Interviewer: A tryptophan, the only one in the target, sits on a strand in this site. It belongs to a bacterial HicB-like antitoxin domain protein.

The target sequence is: MKTINVEIWKSEKFYIAKCLEYSNCFTQGKTIEETIRNIKEVIYLILNIKKPKLNIILKDSLVEAL

The starting antibody Fv is: VH: QVQLVQSGAEVKKPGSSVKVSCEASGVTDGIYRDSWVRQAPGQGLEWMGGIVPEIGERNYAQKFQGRVTITADGLTSTVYMELSRLRSEDTAVYFCARHGGFSRDFTTNRAIWGQGTMVTVSA VL: DIQMTQSPSSLSASVGDRVTITCRASQSVGGALNWYQQKPGKAPSLLIFSGRRLASGVPSRFSGSGSGTDFTLTISSLQPEDFATYYCQQDINPPLTFGQGTKVEIK

The two are predicted to dock like this:
Amino acid sequence: MKTINVEIWKSEKFYIAKCLEYSNCFTQGKTIEETIRNIKEVIYLILNIKKPKLNIILKDSLVEAL
Amino acid sequence: QVQLVQSGAEVKKPGSSVKVSCEASGVTDGIYRDSWVRQAPGQGLEWMGGIVPEIGERNYAQKFQGRVTITADGLTSTVYMELSRLRSEDTAVYFCARHGGFSRDFTTNRAIWGQGTMVTVSA
Amino acid sequence: DIQMTQSPSSLSASVGDRVTITCRASQSVGGALNWYQQKPGKAPSLLIFSGRRLASGVPSRFSGSGSGTDFTLTISSLQPEDFATYYCQQDINPPLTFGQGTKVEIK
Repeated sequence: MKTINVEIWKSEKFYIAKCLEYSNCFTQGKTIEETIRNIKEVIYLILNIKKPKLNIILKDSLVEAL
Repeated sequence: QVQLVQSGAEVKKPGSSVKVSCEASGVTDGIYRDSWVRQAPGQGLEWMGGIVPEIGERNYAQKFQGRVTITADGLTSTVYMELSRLRSEDTAVYFCARHGGFSRDFTTNRAIWGQGTMVTVSA
Repeated sequence: DIQMTQSPSSLSASVGDRVTITCRASQSVGGALNWYQQKPGKAPSLLIFSGRRLASGVPSRFSGSGSGTDFTLTISSLQPEDFATYYCQQDINPPLTFGQGTKVEIK
């Protein structure tokens, strides 16, 4: 089973999760736990994988307000 | 609820540039992608490029690489598309479209389109 | 780039007919496939996202199915307002390419 690489970081407003391999695979959450739940939902919606194996990469918050 | 309003029609000469604006009338809560899509008379839809400001991602279709620039101004909630070195083949209606990111809160209203901007390049 | 091929390019149908339009991707897009309806002089409007999910306000006679490379849009009973051009679009990775379109005309 292929492991999906997911980056998580904090913006001003929320946590962001993005799959590294898929541009349309991103979401947000109020907590890291919610964000992980949400990205699993996105992976299911986009890739039809119900129990994805994830490699979670936590990043420093580097995004300035746009 | 959110509406995308584009700048007006333009007539341009070959070799010049055009900059089309797309202003959001409301705030999209969450992550979104703004795309530019064009449609030549009688032709299909052609994706040109897009921007995801919250992620810092910007992508262009290979055909337009080097000629198209997409920028966003968060203060005015406006996205711009600039296409340079215009040719008669660039005559088209240019649309902006906003796609919300996936989450349970955003599974509705997955795409909102602007009204389109006619750009005519007179040969 | 992922190429999207629609079939047929055009079709003629009567009110009440069942209409099926197919879309094939040159490589897997998972479920990341949208369907749009466009009427002359108007912007496209979203019908189906994520291959099978009905957009808000879209009548239930529209449905989408498929995953991977082969996708189908079905109109179960064609209505007068359904005569339009339909496009598929993959949105798994940029460029977010469209199919060439399918024009549905009144017979």

Numbering runs sequentially along each chain. What surrounds that tryptophan?

Designer: Target W9 belongs to a strand surface with I16, K18, F26, T27 and Q28. The site also includes a helix carrying V42, L45 and I46, and a loop from E21 to N24. All structures here are models, so every effect on binding is a prediction, not a measurement.

Interviewer: The first round pairs VH R104->P in CDR-H3 with VL G31->L in CDR-L1. What happens?

Designer: The pair is superior by the score and becomes the parent sequence. VH R104 only grazes target E41, whereas proline rests against N38. VL L31 keeps glycine's backbone hydrogen bond to target I46 and adds packing on L45 and N48. Better coverage of the helix may explain the gain, though neither edit can be credited alone.

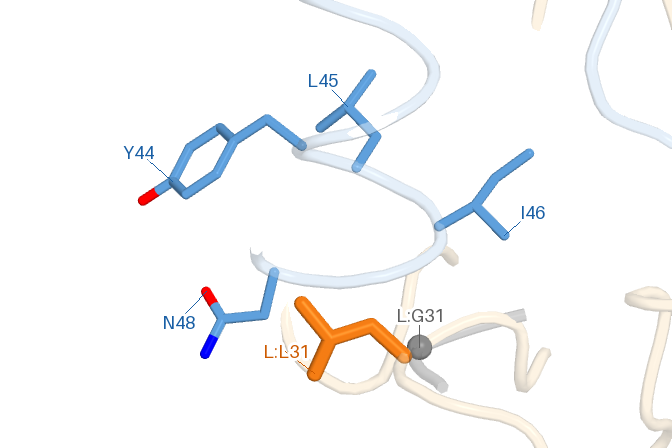
VL G31->L beside target Y44, L45, I46 and N48, with the old side chain gray, the new one orange and the target blue. Each close-up shows one of several predicted models, with close polar atoms joined by dashes; the text goes by what most predictions agree on, which may be fewer bonds.

Interviewer: What about VH G30->S/F102->I, in CDR-H1 and CDR-H3?

Designer: The score is about level, so the parent stays. VH S30 gains a backbone hydrogen bond to target Q28. VH F102 covers target V42, L45 and I46 and bonds to T27 through its backbone, while isoleucine keeps only L45. Gains and losses may cancel.

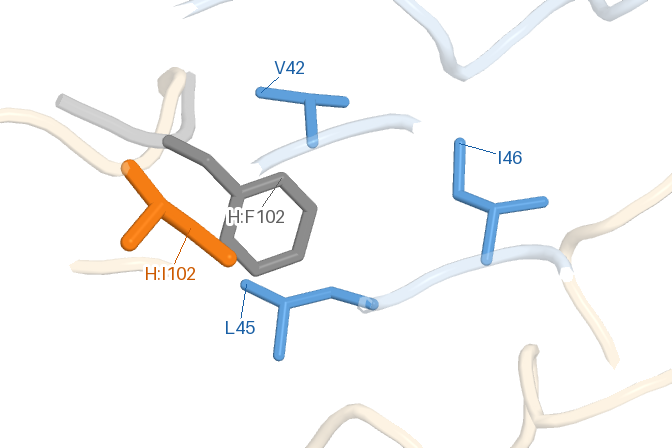
VH F102->I with target V42, L45 and I46.

Interviewer: And VL I92->Y/P94->Q, both in CDR-L3?

Designer: That is expected to be a weaker binder and is dropped. Tyrosine keeps target Y22 but trades I46 for L47, and glutamine lies against S23 as proline does. VL N93 loses its bond to the S23 backbone, and VH V52 and I55 leave target F26. The bulkier residues may shift how the antibody sits.

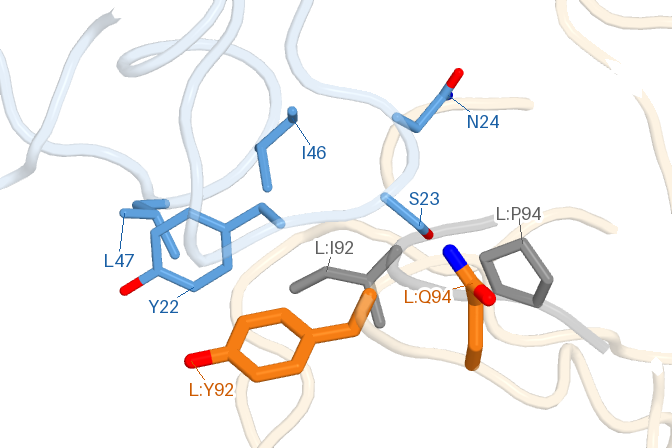
VL I92->Y/P94->Q with target Y22, S23, N24, I46 and L47.

Interviewer: How does VH G101->S/F102->Y fare in CDR-H3?

Designer: A stronger binder is expected, and both edits join the parent sequence. Serine packs against target F26, which glycine hardly reaches. Tyrosine retains the hydrophobic contacts with V42, L45 and I46 and adds N24, although the backbone bond to T27 goes. The pair probably fills the space between strand and helix more fully.

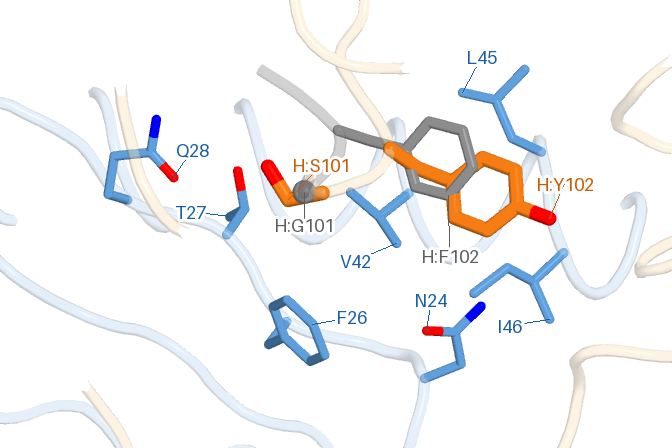
VH G101->S/F102->Y with target N24, F26, T27, Q28, V42, L45 and I46.

Interviewer: What does VL D91->N do in CDR-L3?

Designer: Predicted binding is essentially unchanged, so aspartate stays. Asparagine keeps the packing and backbone hydrogen bond with target N24 but loses the side-chain bond. The negative charge appears dispensable.

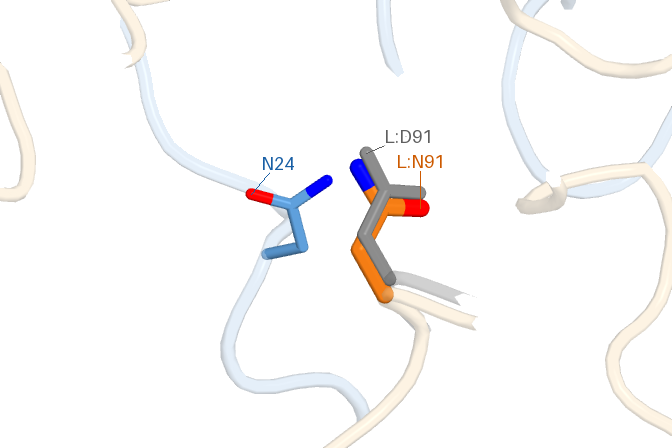
VL D91->N with target N24.

Interviewer: Next is VH E54->P in CDR-H2 with VL S50->D in CDR-L2.

Designer: This combination is inferior by the score and is not kept. VH E54 forms a salt bridge with target K13 and packs on F14, while proline merely brushes I16. VL S50 hydrogen-bonds to the backbone of target L45, which aspartate scarcely touches. Either loss could be responsible.

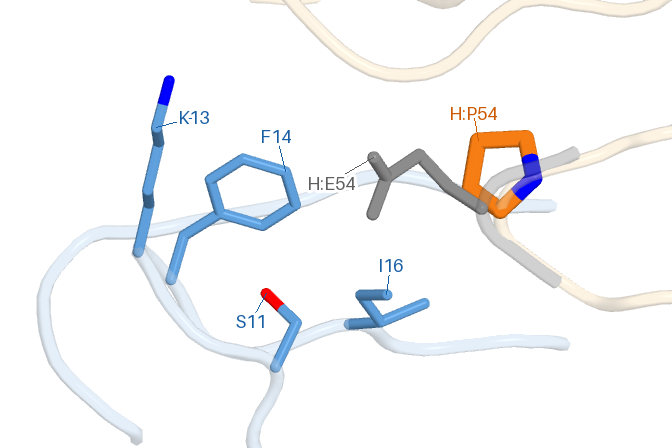
VH E54->P with target S11, K13, F14 and I16.

Interviewer: What about VH G56->K, in CDR-H2?

Designer: It makes no clear difference to the score, and the parent stands. Neither glycine nor lysine holds a steady contact with the target, so the added charge seems to have no partner.

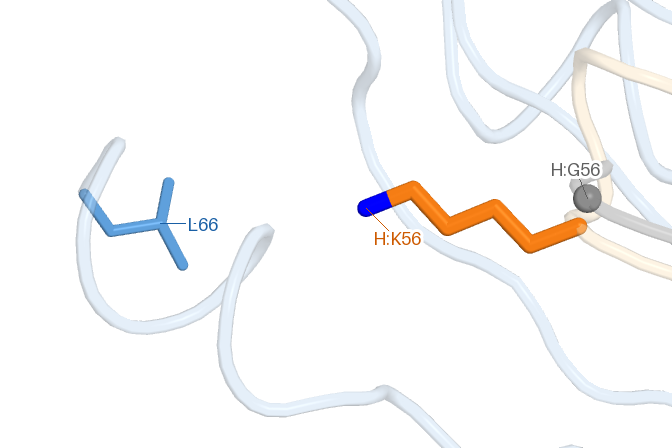
VH G56->K with target L66.

Interviewer: And VH I31->N/G56->Y, in CDR-H1 and CDR-H2?

Designer: Weaker binding is expected, so both are discarded. Isoleucine spreads across target F14, I16, F26 and Q28, but asparagine retains only F26. Tyrosine just skims target L62 and E64. A polar amide on that largely hydrophobic patch is the likelier cause, though the edits are not separated.

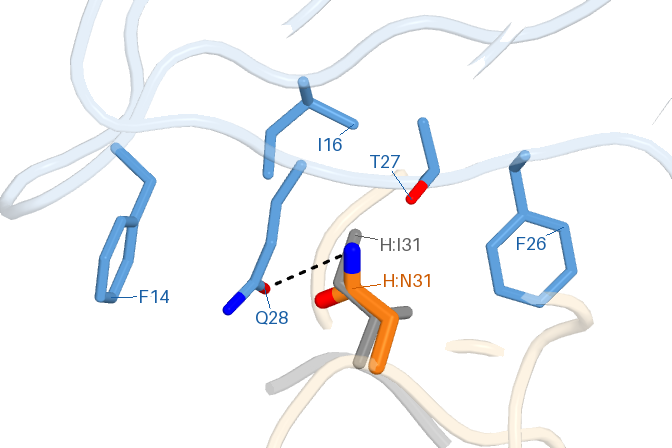
VH I31->N with target F14, I16, F26, T27 and Q28.

Interviewer: How about VH Y102->W in CDR-H3 with VL P94->I in CDR-L3?

Designer: They roughly tie with the parent sequence, which is retained. Tryptophan keeps target V42 and L45, gives up N24 and I46, and gains E41 and a backbone bond to T27. VL I94 adds a backbone bond to target S23, while VL S50 loses its bond to L45. The larger ring seems to redistribute contacts without net benefit.

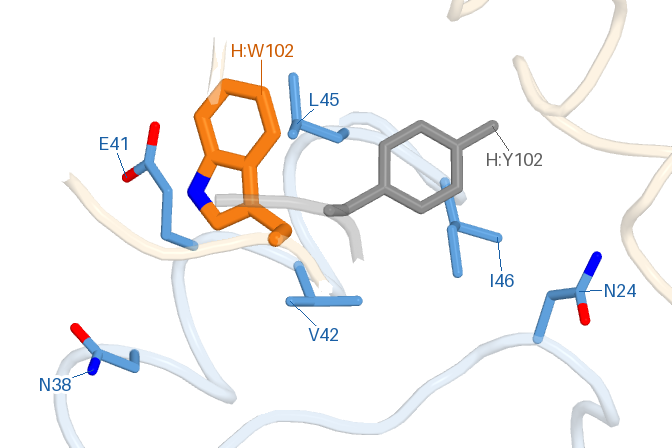
VH Y102->W with target N24, N38, E41, V42, L45 and I46.

Interviewer: What comes of VH E54->W alone?

Designer: The score hardly moves, and glutamate stays. Tryptophan gives up the salt bridge to target K13 but packs on F14 and I16, while VH I31 and I55 lose I16. So the salt bridge appears replaceable, at least by a side chain that covers the nearby hydrophobic surface.

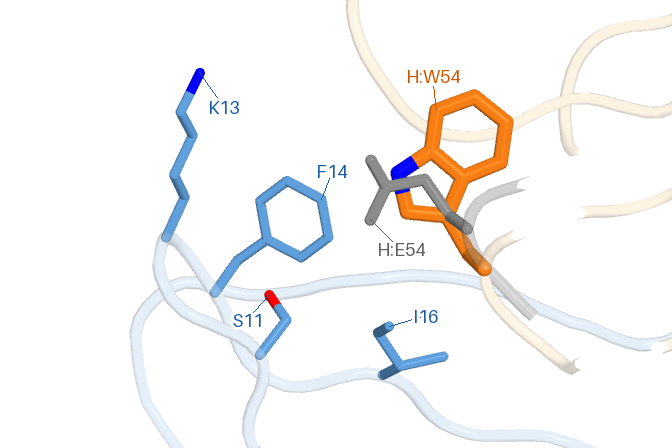
VH E54->W with target S11, K13, F14 and I16.

Interviewer: And VL S50->Q alone?

Designer: By the score it is inferior, so serine remains. Glutamine lies against target L45 but loses the hydrogen bond to its backbone, and VL R53 no longer packs there. A short hydroxyl probably fits best. That suggests the earlier aspartate at this position contributes to its round's decline.

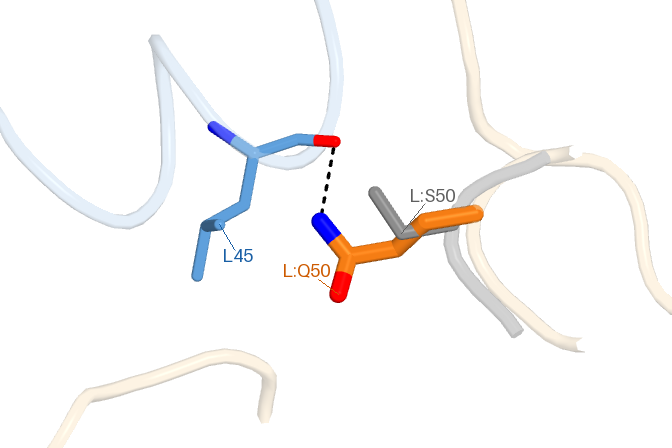
VL S50->Q with target L45.

Interviewer: What does VH S103->V do in CDR-H3?

Designer: It is expected to be a stronger binder and becomes the parent sequence. Serine has no lasting target contact. Valine packs on target N38, E41 and V42, and its backbone bonds to T27. It takes over V42 from VH Y102 and E41 from VH P104. Its compact, branched side chain plausibly wedges against the helix and holds the loop beside the strand.

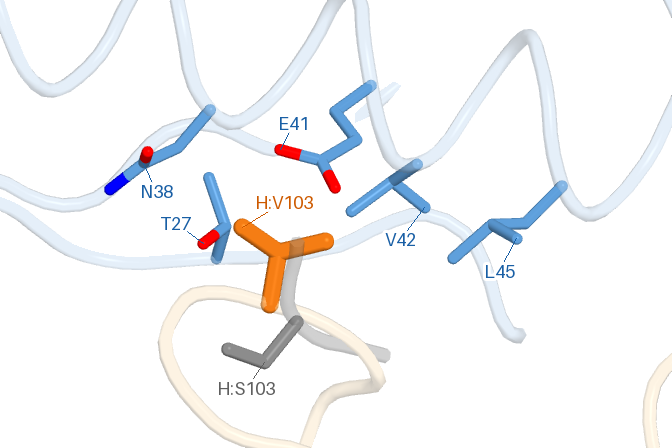
VH S103->V with target T27, N38, E41, V42 and L45.

Interviewer: Then VH I55->L in CDR-H2 with VL I92->L in CDR-L3?

Designer: The result is inferior by the score and is set aside. VH L55 keeps target W9 and F26 but loses K18. VL L92 keeps Y22 and the S23 backbone bond, and adds one to N24. Elsewhere, VH E57 loses its bond to target S23, and VH V103 its bond to T27. Branching may matter, since leucine is just as hydrophobic as isoleucine.

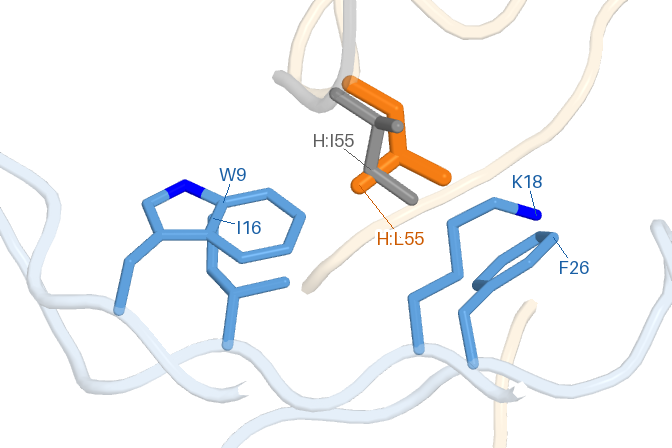
VH I55->L with target W9, I16, K18 and F26.

Interviewer: What about VH I31->S/N59->D, in CDR-H1 and CDR-H2?

Designer: A weaker binder is expected, and the parent holds. Serine gains a backbone bond to target Q28, but of isoleucine's broad packing only F26 survives. VH N59 grazes target S23, and aspartate has no steady contact. The K13 salt bridge also goes. As with asparagine at VH 31, lost hydrophobic coverage is a plausible cause, again without being isolated.

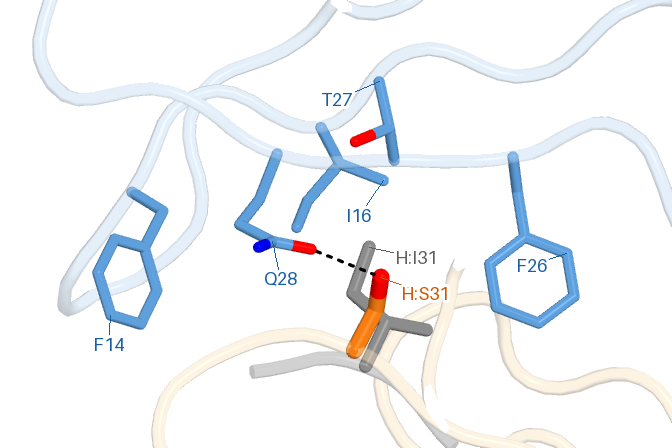
VH I31->S with target F14, I16, F26, T27 and Q28.

Interviewer: And VH G30->R/S101->A, in CDR-H1 and CDR-H3?

Designer: Predicted binding is much the same, so neither is adopted. Arginine only brushes target Q28, and alanine packs on F26 as serine does, suggesting the hydroxyl is optional. New backbone bonds to target T27 and Q28 may offset VH E54 losing K13 and F14.

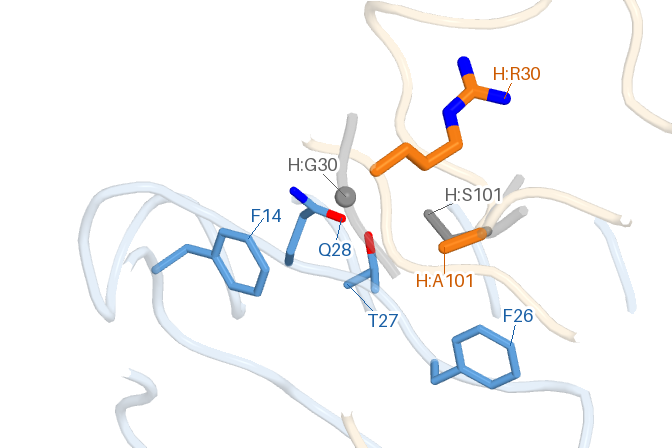
VH G30->R/S101->A with target F14, F26, T27 and Q28.

Interviewer: How does VH Y102->E in CDR-H3 fare with VL N93->S in CDR-L3?

Designer: That pair is expected to bind more weakly and is dropped. Glutamate keeps target L45 but loses I46, and puts a charge beside a hydrophobic surface. Serine, being shorter, loses asparagine's hydrogen bonds to the backbone of target E21 and S23. Both changes could hurt.

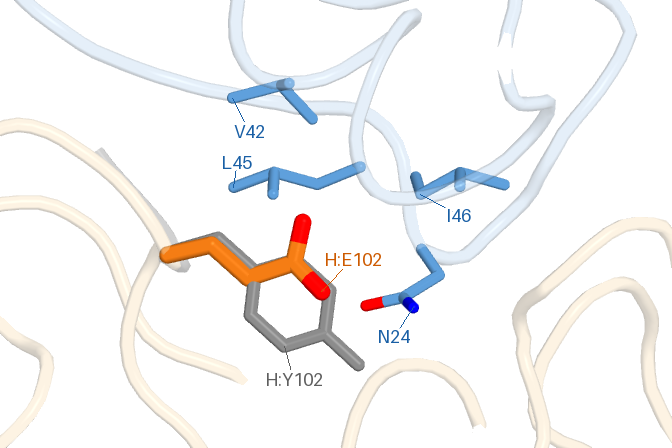
VH Y102->E with target N24, V42, L45 and I46.

Interviewer: Which design is best overall?

Designer: The one carrying VH G101->S/F102->Y/S103->V/R104->P and VL G31->L. It is far superior to the start by the score, and its predicted interface is moderately confident.

Its sequence is: VH: QVQLVQSGAEVKKPGSSVKVSCEASGVTDGIYRDSWVRQAPGQGLEWMGGIVPEIGERNYAQKFQGRVTITADGLTSTVYMELSRLRSEDTAVYFCARHGSYVPDFTTNRAIWGQGTMVTVSA VL: DIQMTQSPSSLSASVGDRVTITCRASQSVGLALNWYQQKPGKAPSLLIFSGRRLASGVPSRFSGSGSGTDFTLTISSLQPEDFATYYCQQDINPPLTFGQGTKVEIK

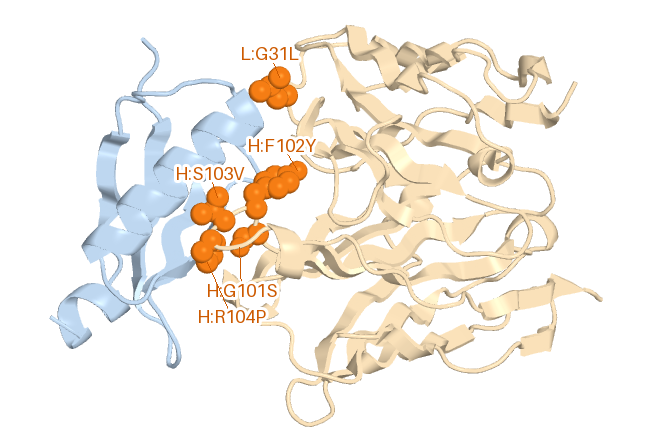
The whole final complex, with the target pale blue, the binder pale orange and side chains that differ from the start as orange spheres.

Interviewer: So what does this target want from a binder?

Designer: The predictions favor hydrophobic coverage of both strand and helix. On the strand side, VH I31 covers target F14, I16 and F26, VH I55 meets W9, and a small residue at VH 101 rests on F26. Along the helix, they favor valine at VH 103, tyrosine or a similar hydrophobic residue at VH 102, proline at VH 104 and leucine at VL 31. Of those helix contacts, only the valine's benefit is isolated.

They also favor short polar side chains that reach the target's backbone: VL S50 at L45, and VL N93 at E21 and S23, with VL I92 alongside on Y22. VH 54 and VL 91 can do without their charge.

The predictions argue against glutamine at VL 50. Less certainly, because the edits come in pairs, they disfavor polar residues at VH 31, glutamate at VH 102, serine at VL 93, and replacing the isoleucines at VH 55 and VL 92.